Side-chain chemistry of a minibinder against the lipoprotein Blc

The site on Blc, an outer membrane lipoprotein from Rhodanobacteraceae, poses a problem of mixed chemistry. Aromatic and aliphatic side chains lie among acids, amides and arginines, spread over a helix, short stretches of strand and several loops. A binder has to cover the greasy parts while leaving the polar groups either paired or in water. All structures and binding outcomes here come from computational prediction, and none has been measured in an assay.

Target sequence: MRGKRAMTWSLPLPATLSASVALSVTTPTVMKAVPQLDIARFAGRWHEIARLPSPLQRLTDRDIRLDIEPLEADHYRLRRTCVGTDGSERVQDIQARRRYPVEEPGQFQRSAAPAWAQWLPSTWKDLWVVAADRHYQWLMLGEPHLRELWLLAREPQMERQVLEALKSTARGLGYDLAPLIVSGQLRSFQMV

Starting binder sequence: MIEEMERELRRYMRRNGIRKKPRSERLLKSESGNLLLEVRFEDGSKVWVIKTKYGIWIFEVPKR

Computed backbone of the complex, before any changes:
Amino acid sequence: MRGKRAMTWSLPLPATLSASVALSVTTPTVMKAVPQLDIARFAGRWHEIARLPSPLQRLTDRDIRLDIEPLEADHYRLRRTCVGTDGSERVQDIQARRRYPVEEPGQFQRSAAPAWAQWLPSTWKDLWVVAADRHYQWLMLGEPHLRELWLLAREPQMERQVLEALKSTARGLGYDLAPLIVSGQLRSFQMV
Amino acid sequence: MIEEMERELRRYMRRNGIRKKPRSERLLKSESGNLLLEVRFEDGSKVWVIKTKYGIWIFEVPKR
């Protein structure tokens, strides 16, 4: 019963460190973009269902759409359209690019700066596709510092349970969703 | 009916090495015609199998 203790533990412990310390939760995950991205399916119209607050958007923006158009040389036009409180449409063009489309196909950079300023690296911010379903019915756009997040879908309406699944996914990536803004139209699944 | 959704769940479980036994199911529907099949397993965990016109998406619901 006591032979194990006396016999062996003079030699290195690095492989068998105390299991009681192993209970520490591994919470920090390195944010990663999706390892594959089908540009043809990524392109097109998306509706914003929810977001974290962003300096690019007002809290009063409604009916927010993002049209993604591939251009040449892994450049993209991101056209954001929304409706303000006065009912008028506002349109903003945002440029995006991939610097490493083979190695990091989900890592974009975006710039809302005027074209004459875009030569400055500081006008470009990370924009990563951090999650997508295999049918491209929803996407999550974010960045490695977990400060920005957009939940996008092909329809402006979403079931509450689907949104909860997307929020759970985002929390698993490390996001704090307390300040999440829901901009989509929610509905519910009901018993059949 | 829900056979397609159950078939896709079995494929998902096989692909991901999940060996849990189902205990119960319930089917939910939204006004858009989307379907949610909630499957509860004997270990208390559950999944949502969500069918839309775009396809079937499977989400493992975290424990609270």

The 64-residue binder has a helix and four strands. Its first strand makes backbone hydrogen bonds to Q190 and V192 at the target's C-terminal end, while its third and fourth strands meet the target helix around Q161 to S168. Each mutant is built from and compared with the reference, the best design up to that point. Mutations are always in the binder.

Mutant 1. Following V61L, the target is predicted to be bound worse than by the reference, which is still the starting design. Position 61, on the binder's fourth strand, has no lasting contact with the target as either valine or leucine, so the contacts do not explain the loss. The mutation is dropped.

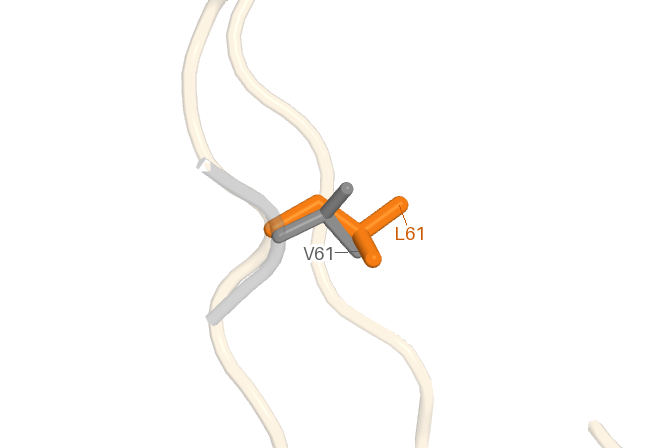
Close-up of V61L, with the old side chain gray and the new one orange; target residues, blue in these close-ups, are too distant to be drawn here. The close-ups each come from a single predicted structure, whose polar contacts are dashed; the description keeps to bonds found in a majority of the models.

Mutant 2. Here E31H lowers predicted binding. This loop position only grazes target R187, before and after. Histidine gives up a negative charge near that arginine, which may cost some attraction even without close contact. The binder keeps E31.

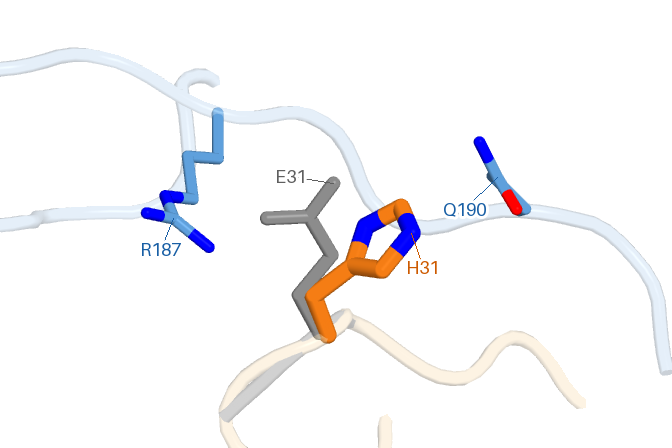
Close-up of E31H with target R187 and Q190, the old binder laid onto the new pose.

Mutant 3. According to the prediction, W57N makes the binder better at holding the target. The tryptophan, on the fourth strand, lies against target W138, V162, A165 and L166. Asparagine gives up the helix contacts, stays against W138 and hydrogen-bonds to target D133. Binder F59 now reaches target W138 and leaves S168, and binder T52 settles against target Q137. A plausible reading is that a short amide suits the polar rim at D133 and leaves room for F59 to take over some hydrophobic work. This mutant becomes the reference.

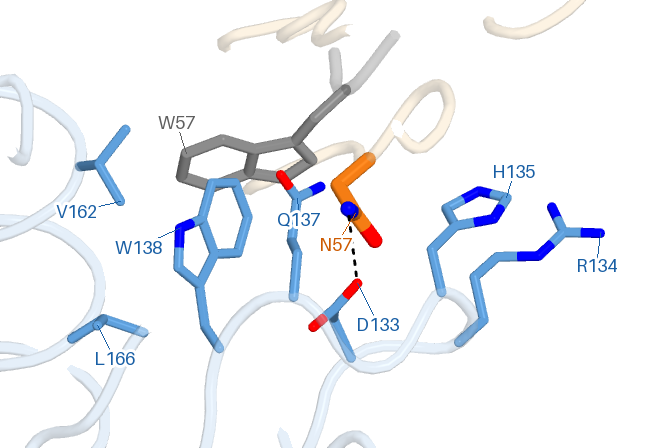
Close-up of W57N with target D133, R134, H135, Q137, W138, V162 and L166.

Mutant 4. S32M, Y54P and V61L together seem, in the model, to help binding. In the loop after the first strand, serine's hydrogen bond to target E159 gives way to a methionine lying along Q157, M158, E159 and R187, whose side-chain carbons can offer a nonpolar surface. In another loop, P54 rests on target H135 and Q137, without the tyrosine's hydrogen bonds to H135 and E155, and binder K53 loses its salt bridge to E155. L61 now touches target A165, while binder W48 gains target E164 and binder T52 gains target W138. Added packing may outweigh the lost polar bonds, but no single mutation can be credited, and V61L was unfavorable alone in the starting design. All three enter the reference.

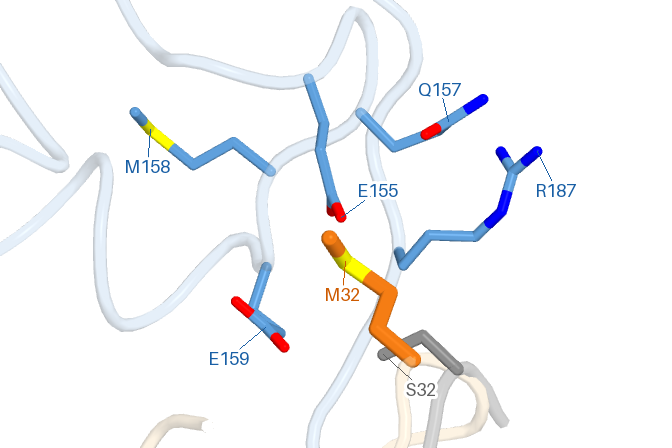
Close-up of S32M with target E155, Q157, M158, E159 and R187.

Mutant 5. I58V, compared with the reference, is predicted to roughly preserve affinity for the target. Neither residue at this fourth-strand position makes a persistent target contact, although the pose shifts. Both are β-branched and well suited to a strand, which may be why the swap is tolerated. The reference stands.

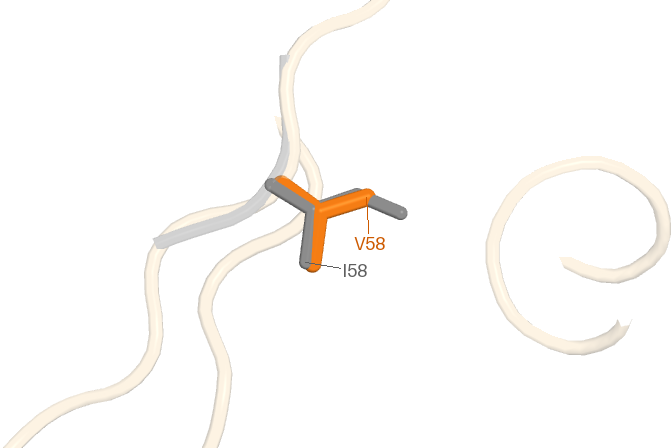
Close-up of I58V, with no target residue near enough to be drawn.

Mutant 6. The computed verdict on E8A with E60F is essentially unchanged binding. Position 8, in the binder's helix, stays out of the interface. On the fourth strand, F60 brushes target V21 where the glutamate had no regular partner. The pose moves, bringing binder R64 near the like-charged target R171. Nothing here suggests a substantial new interaction, and neither mutation is retained.

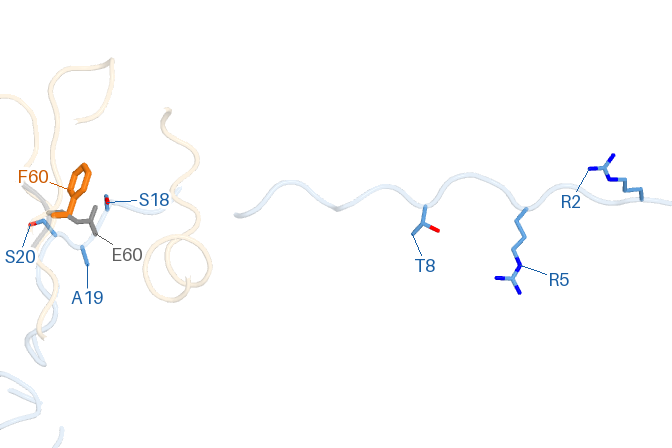
Close-up of E60F with target R2, R5, T8, S18, A19 and S20.

Mutant 7. Following I50M, I58L and F59N, the target is expected to be bound far worse than by the reference. The model cannot place this binder with confidence, so only the old contacts can be read. I50, on the third strand, lightly touches target W138, V162 and F189, I58 has no steady partner, and F59 lies against target W9, W138 and A165. Exchanging that phenyl ring for a small amide is a likely cause, though the three mutations are not separated. All are discarded.

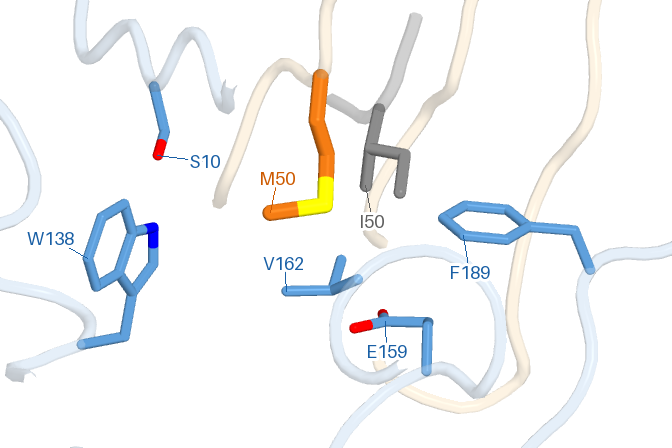
Close-up of I50M with target S10, W138, E159, V162 and F189.

Mutant 8. Here N34W with E60D sharply lowers predicted binding, and no reliable pose emerges. In the reference, N34 on the second strand hydrogen-bonds to target E159 beside F189, while E60 makes no consistent contact. Tryptophan may be too bulky to reproduce that arrangement, and aspartate is a poor strand former, so either could contribute. The reference is unchanged.

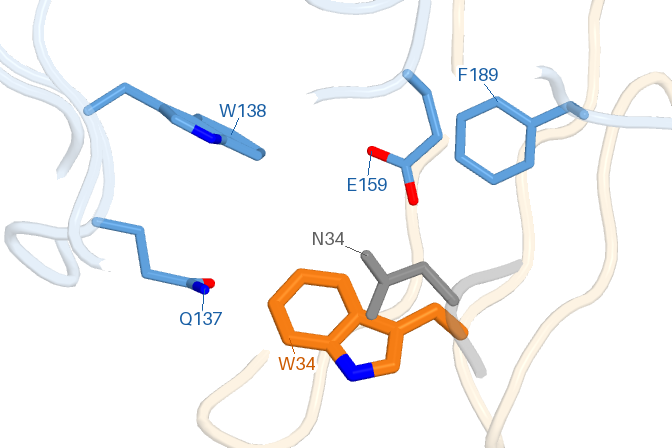
Close-up of N34W with target Q137, W138, E159 and F189, the mutant laid onto the earlier design's pose.

Mutant 9. According to the prediction, K29Q with N57K makes the binder much worse at holding the target. Q29 keeps the first strand's backbone bond to target Q190 and adds contact with V192. K57 forms a salt bridge to target D133 and a hydrogen bond to Q137, but no longer lies against W138. The pose shifts: binder T52 also leaves W138, while binder I50 and F59 pick up target F189 and L166. A new salt bridge is thus no guarantee of a gain. Position 57 may need a compact side chain, consistent with asparagine outdoing tryptophan, but K29Q could share the blame. Both are dropped.

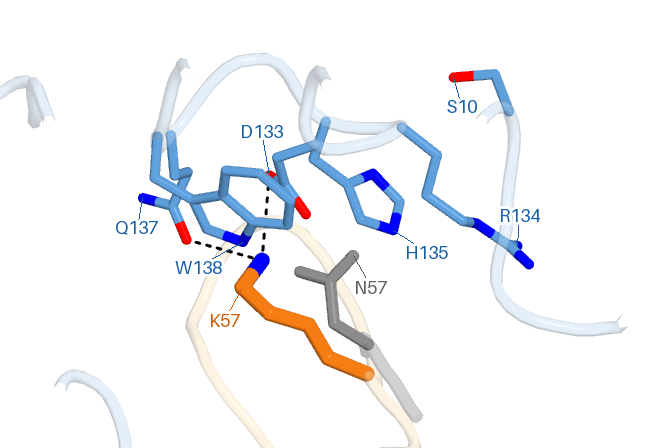
Close-up of N57K with target S10, D133, R134, H135, Q137 and W138.

Mutant 10. I50E with L61V appears to hurt predicted binding severely, leaving the binder without a dependable placement. I50 faces the nonpolar target residues W138, V162 and F189, and a carboxylate there would probably shed water with nothing to pair with, close to the acidic E159. Shortening L61 may also forfeit its contact with target A165. Their shares are unknown, and neither is kept.

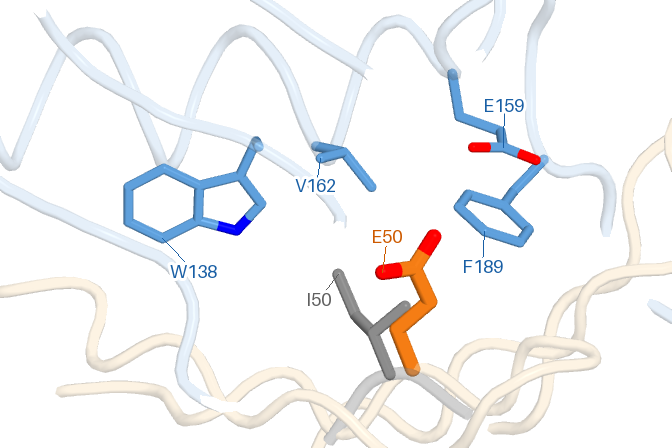
Close-up of I50E with target W138, E159, V162 and F189.

Mutant 11. K29N with S30D, compared with the reference, is predicted to reduce affinity for the target greatly. N29 preserves the backbone bond to target Q190 and touches V192. Next to it, S30 hydrogen-bonds to target E159, whereas D30 sets a negative charge beside that acid. The aspartate does pair with target R187, but binder E31 loses its own salt bridge to that arginine. As the pose shifts, binder I50 gains target F189 and binder M32 leaves target Q157 and M158. Repulsion from E159 is a reasonable suspect, although it is not isolated. The mutant is set aside.

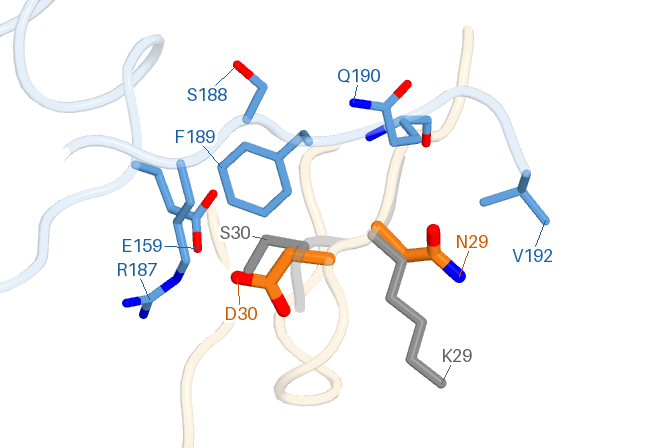
Close-up of S30D and K29N with target E159, R187, S188, F189, Q190 and V192.

Mutant 12. The computed verdict on Y12G is greatly reduced binding, with no trustworthy pose. Y12 sits in the binder's helix and has no stable target contact, so the interface offers no explanation. Glycine weakens helices and removes whatever internal packing the ring supplies, so the damage may be to the binder's own fold. Y12 stays.

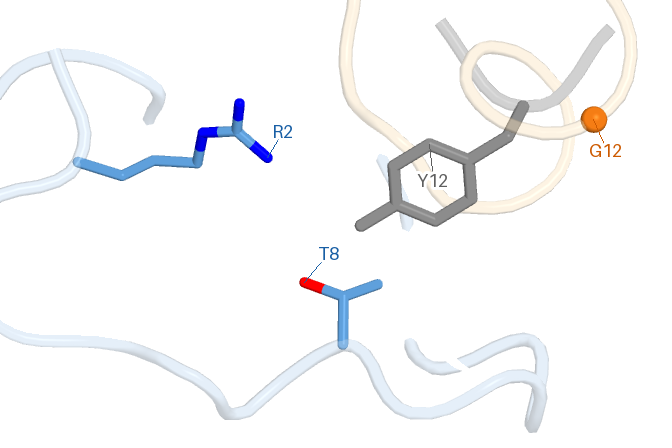
Close-up of Y12G with target R2 and T8, the mutant laid onto the earlier design's pose.

Mutant 13. Following W48Y and E60F, the target is predicted to be bound better than by the reference. On the third strand, W48 lies against target Q161, E164 and A165. Tyrosine keeps the first two and adds a hydrogen bond to E164, while F60 only skims target S168. Binder K46 gains a salt bridge to E164, binder L61 comes against the same acid, and binder F59 reaches target L166. A ring tipped with a hydroxyl plausibly suits this polar part of the helix. E60F brought no gain alongside E8A, which points toward W48Y without proving it. Both mutations join the reference.

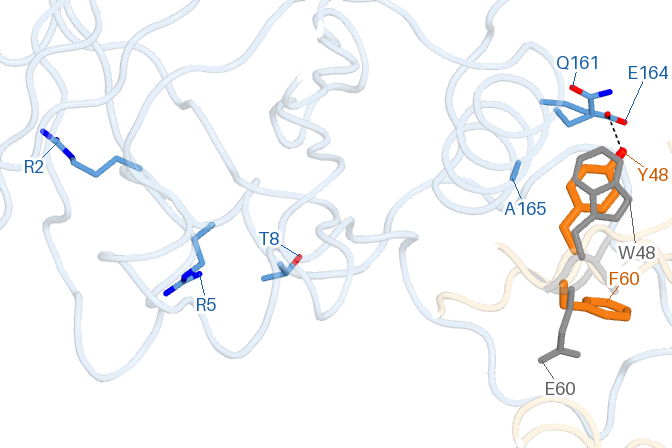
Close-up of W48Y and E60F with target R2, R5, T8, Q161, E164 and A165.

Mutant 14. Here L36V lowers predicted binding by a large margin. Leucine on the second strand spans target Q161 and F189, whereas valine reaches only F189. The pose shifts, and binder Y48 and I50 close in on F189. Binder L27 loses its backbone bond to target V192, binder S30 loses its hold on target E159, and binder R15 approaches the like-charged target R134. Leucine's extra length seems to set a spacing on which other contacts depend. L36 is retained.

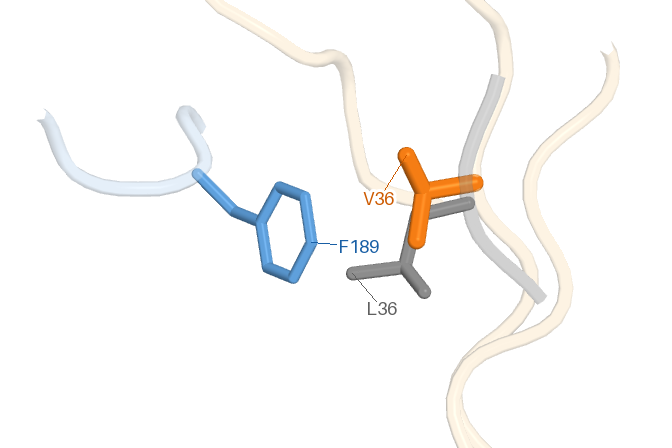
Close-up of L36V with target F189, the old binder laid onto the new pose.

Mutant 15. According to the prediction, R26F makes the binder about as good at holding the target as before. Both side chains at this first-strand position rest against target M191, and elsewhere binder F59 loses target L166. Arginine's aliphatic stem apparently serves as well as a ring. The reference keeps R26.

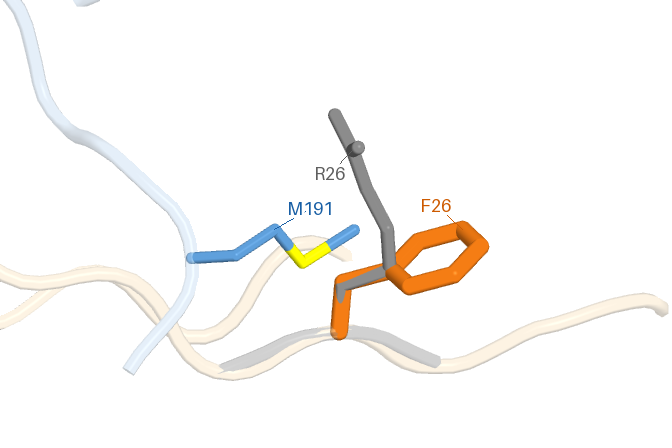
Close-up of R26F with target M191, the old binder laid onto the new pose.

Mutant 16. S30Y, K46R and F60T together seem to hurt modelled binding badly, and the placement of the binder becomes uncertain. In the reference, S30 fits against target E159 and F189, K46 pairs with target E164, and F60 is marginal at target S168. Arginine conserves the charge at 46, so crowding by tyrosine at 30 is the more obvious suspect, though untested alone. None is carried forward.

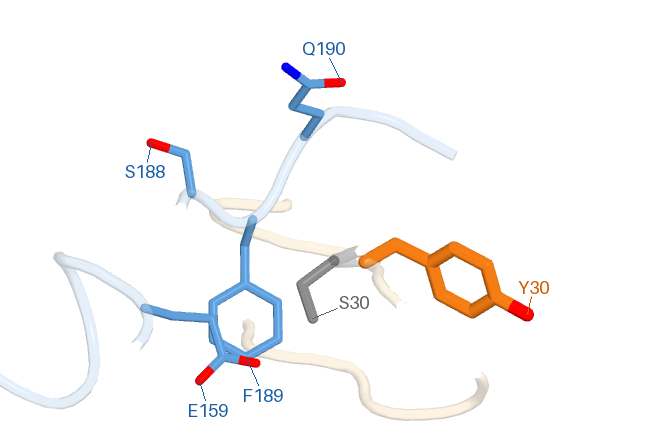
Close-up of S30Y with target E159, S188, F189 and Q190, the mutant laid onto the earlier design's pose.

Mutant 17. L27A, L28A and S30D, compared with the reference, are predicted to reduce affinity for the target steeply. A27 keeps the backbone bond to target V192 but loses the packing against it, and A28 still meets target F189 and M191 but not Q190. D30 again sits by target E159 and pairs with R187, while binder E31 loses that salt bridge and binder M32 leaves target Q157 and M158. New contacts from binder I50 to target F189 and binder F59 to target V162 do not compensate. The repeat of the pattern in mutant 11 implicates the aspartate, although the trimmed leucines may add to the loss. The mutations are rejected.

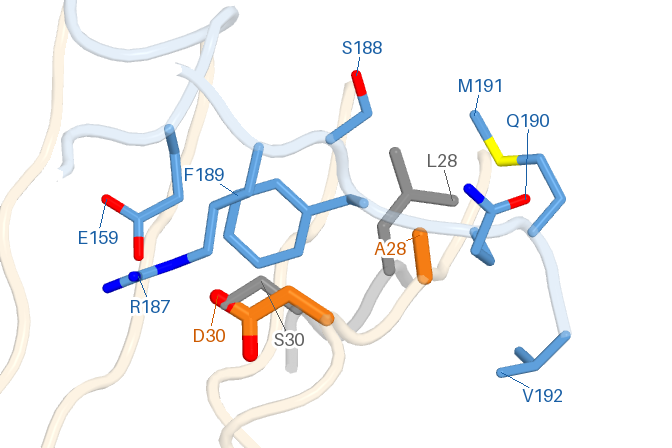
Close-up of L28A and S30D with target E159, R187, S188, F189, Q190, M191 and V192.

The best design overall is mutant 13, which carries S32M, W48Y, Y54P, W57N, E60F and V61L. It is predicted to bind far better than the starting design, and its interface is modelled with confidence.

Final binder sequence: MIEEMERELRRYMRRNGIRKKPRSERLLKSEMGNLLLEVRFEDGSKVYVIKTKPGINIFFLPKR

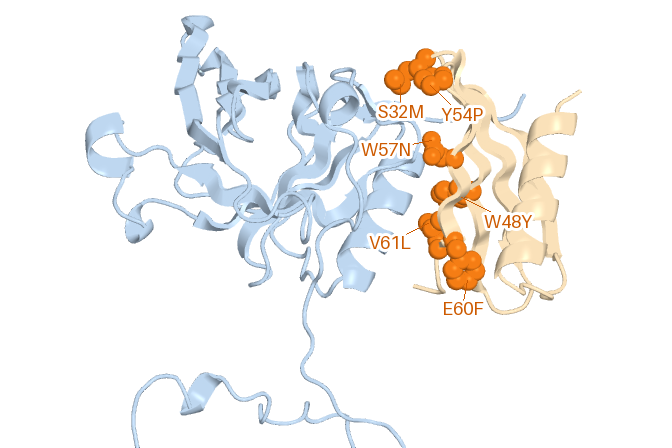
The whole final complex, with the target pale blue, the binder pale orange and the side chains that differ from the start as orange spheres.

The predictions favor a binder that pairs with the target's C-terminal backbone through positions 27 and 29 and covers target F189, M191 and V192 with leucines at 27, 28 and 36. The clearest case is position 36, where valine appears too short. Around target E159, they favor small, neutral hydrogen-bond donors at binder positions 30 and 34, with methionine at 32 lying alongside and glutamate at 31 facing target R187.

Along the target helix and W138, the favored binder side chains are nonpolar ones at 50, 59 and 61, with tyrosine at 48 and lysine at 46 serving target E164. At the target loop from D133 to Q137, the favored design has a short amide at 57, threonine at 52, proline at 54 and backbone hydrogen bonds from 56. Many of these preferences rest on combined mutations and are correspondingly tentative. Positions 26 and 58 tolerate the single swaps tried.

The predictions argue against an acid or a large ring next to target E159, charged or polar groups in place of binder I50 and F59, long or bulky side chains at 57, and glycine at position 12 of the binder's helix. They also caution against pursuing a salt bridge that disturbs the packing around it.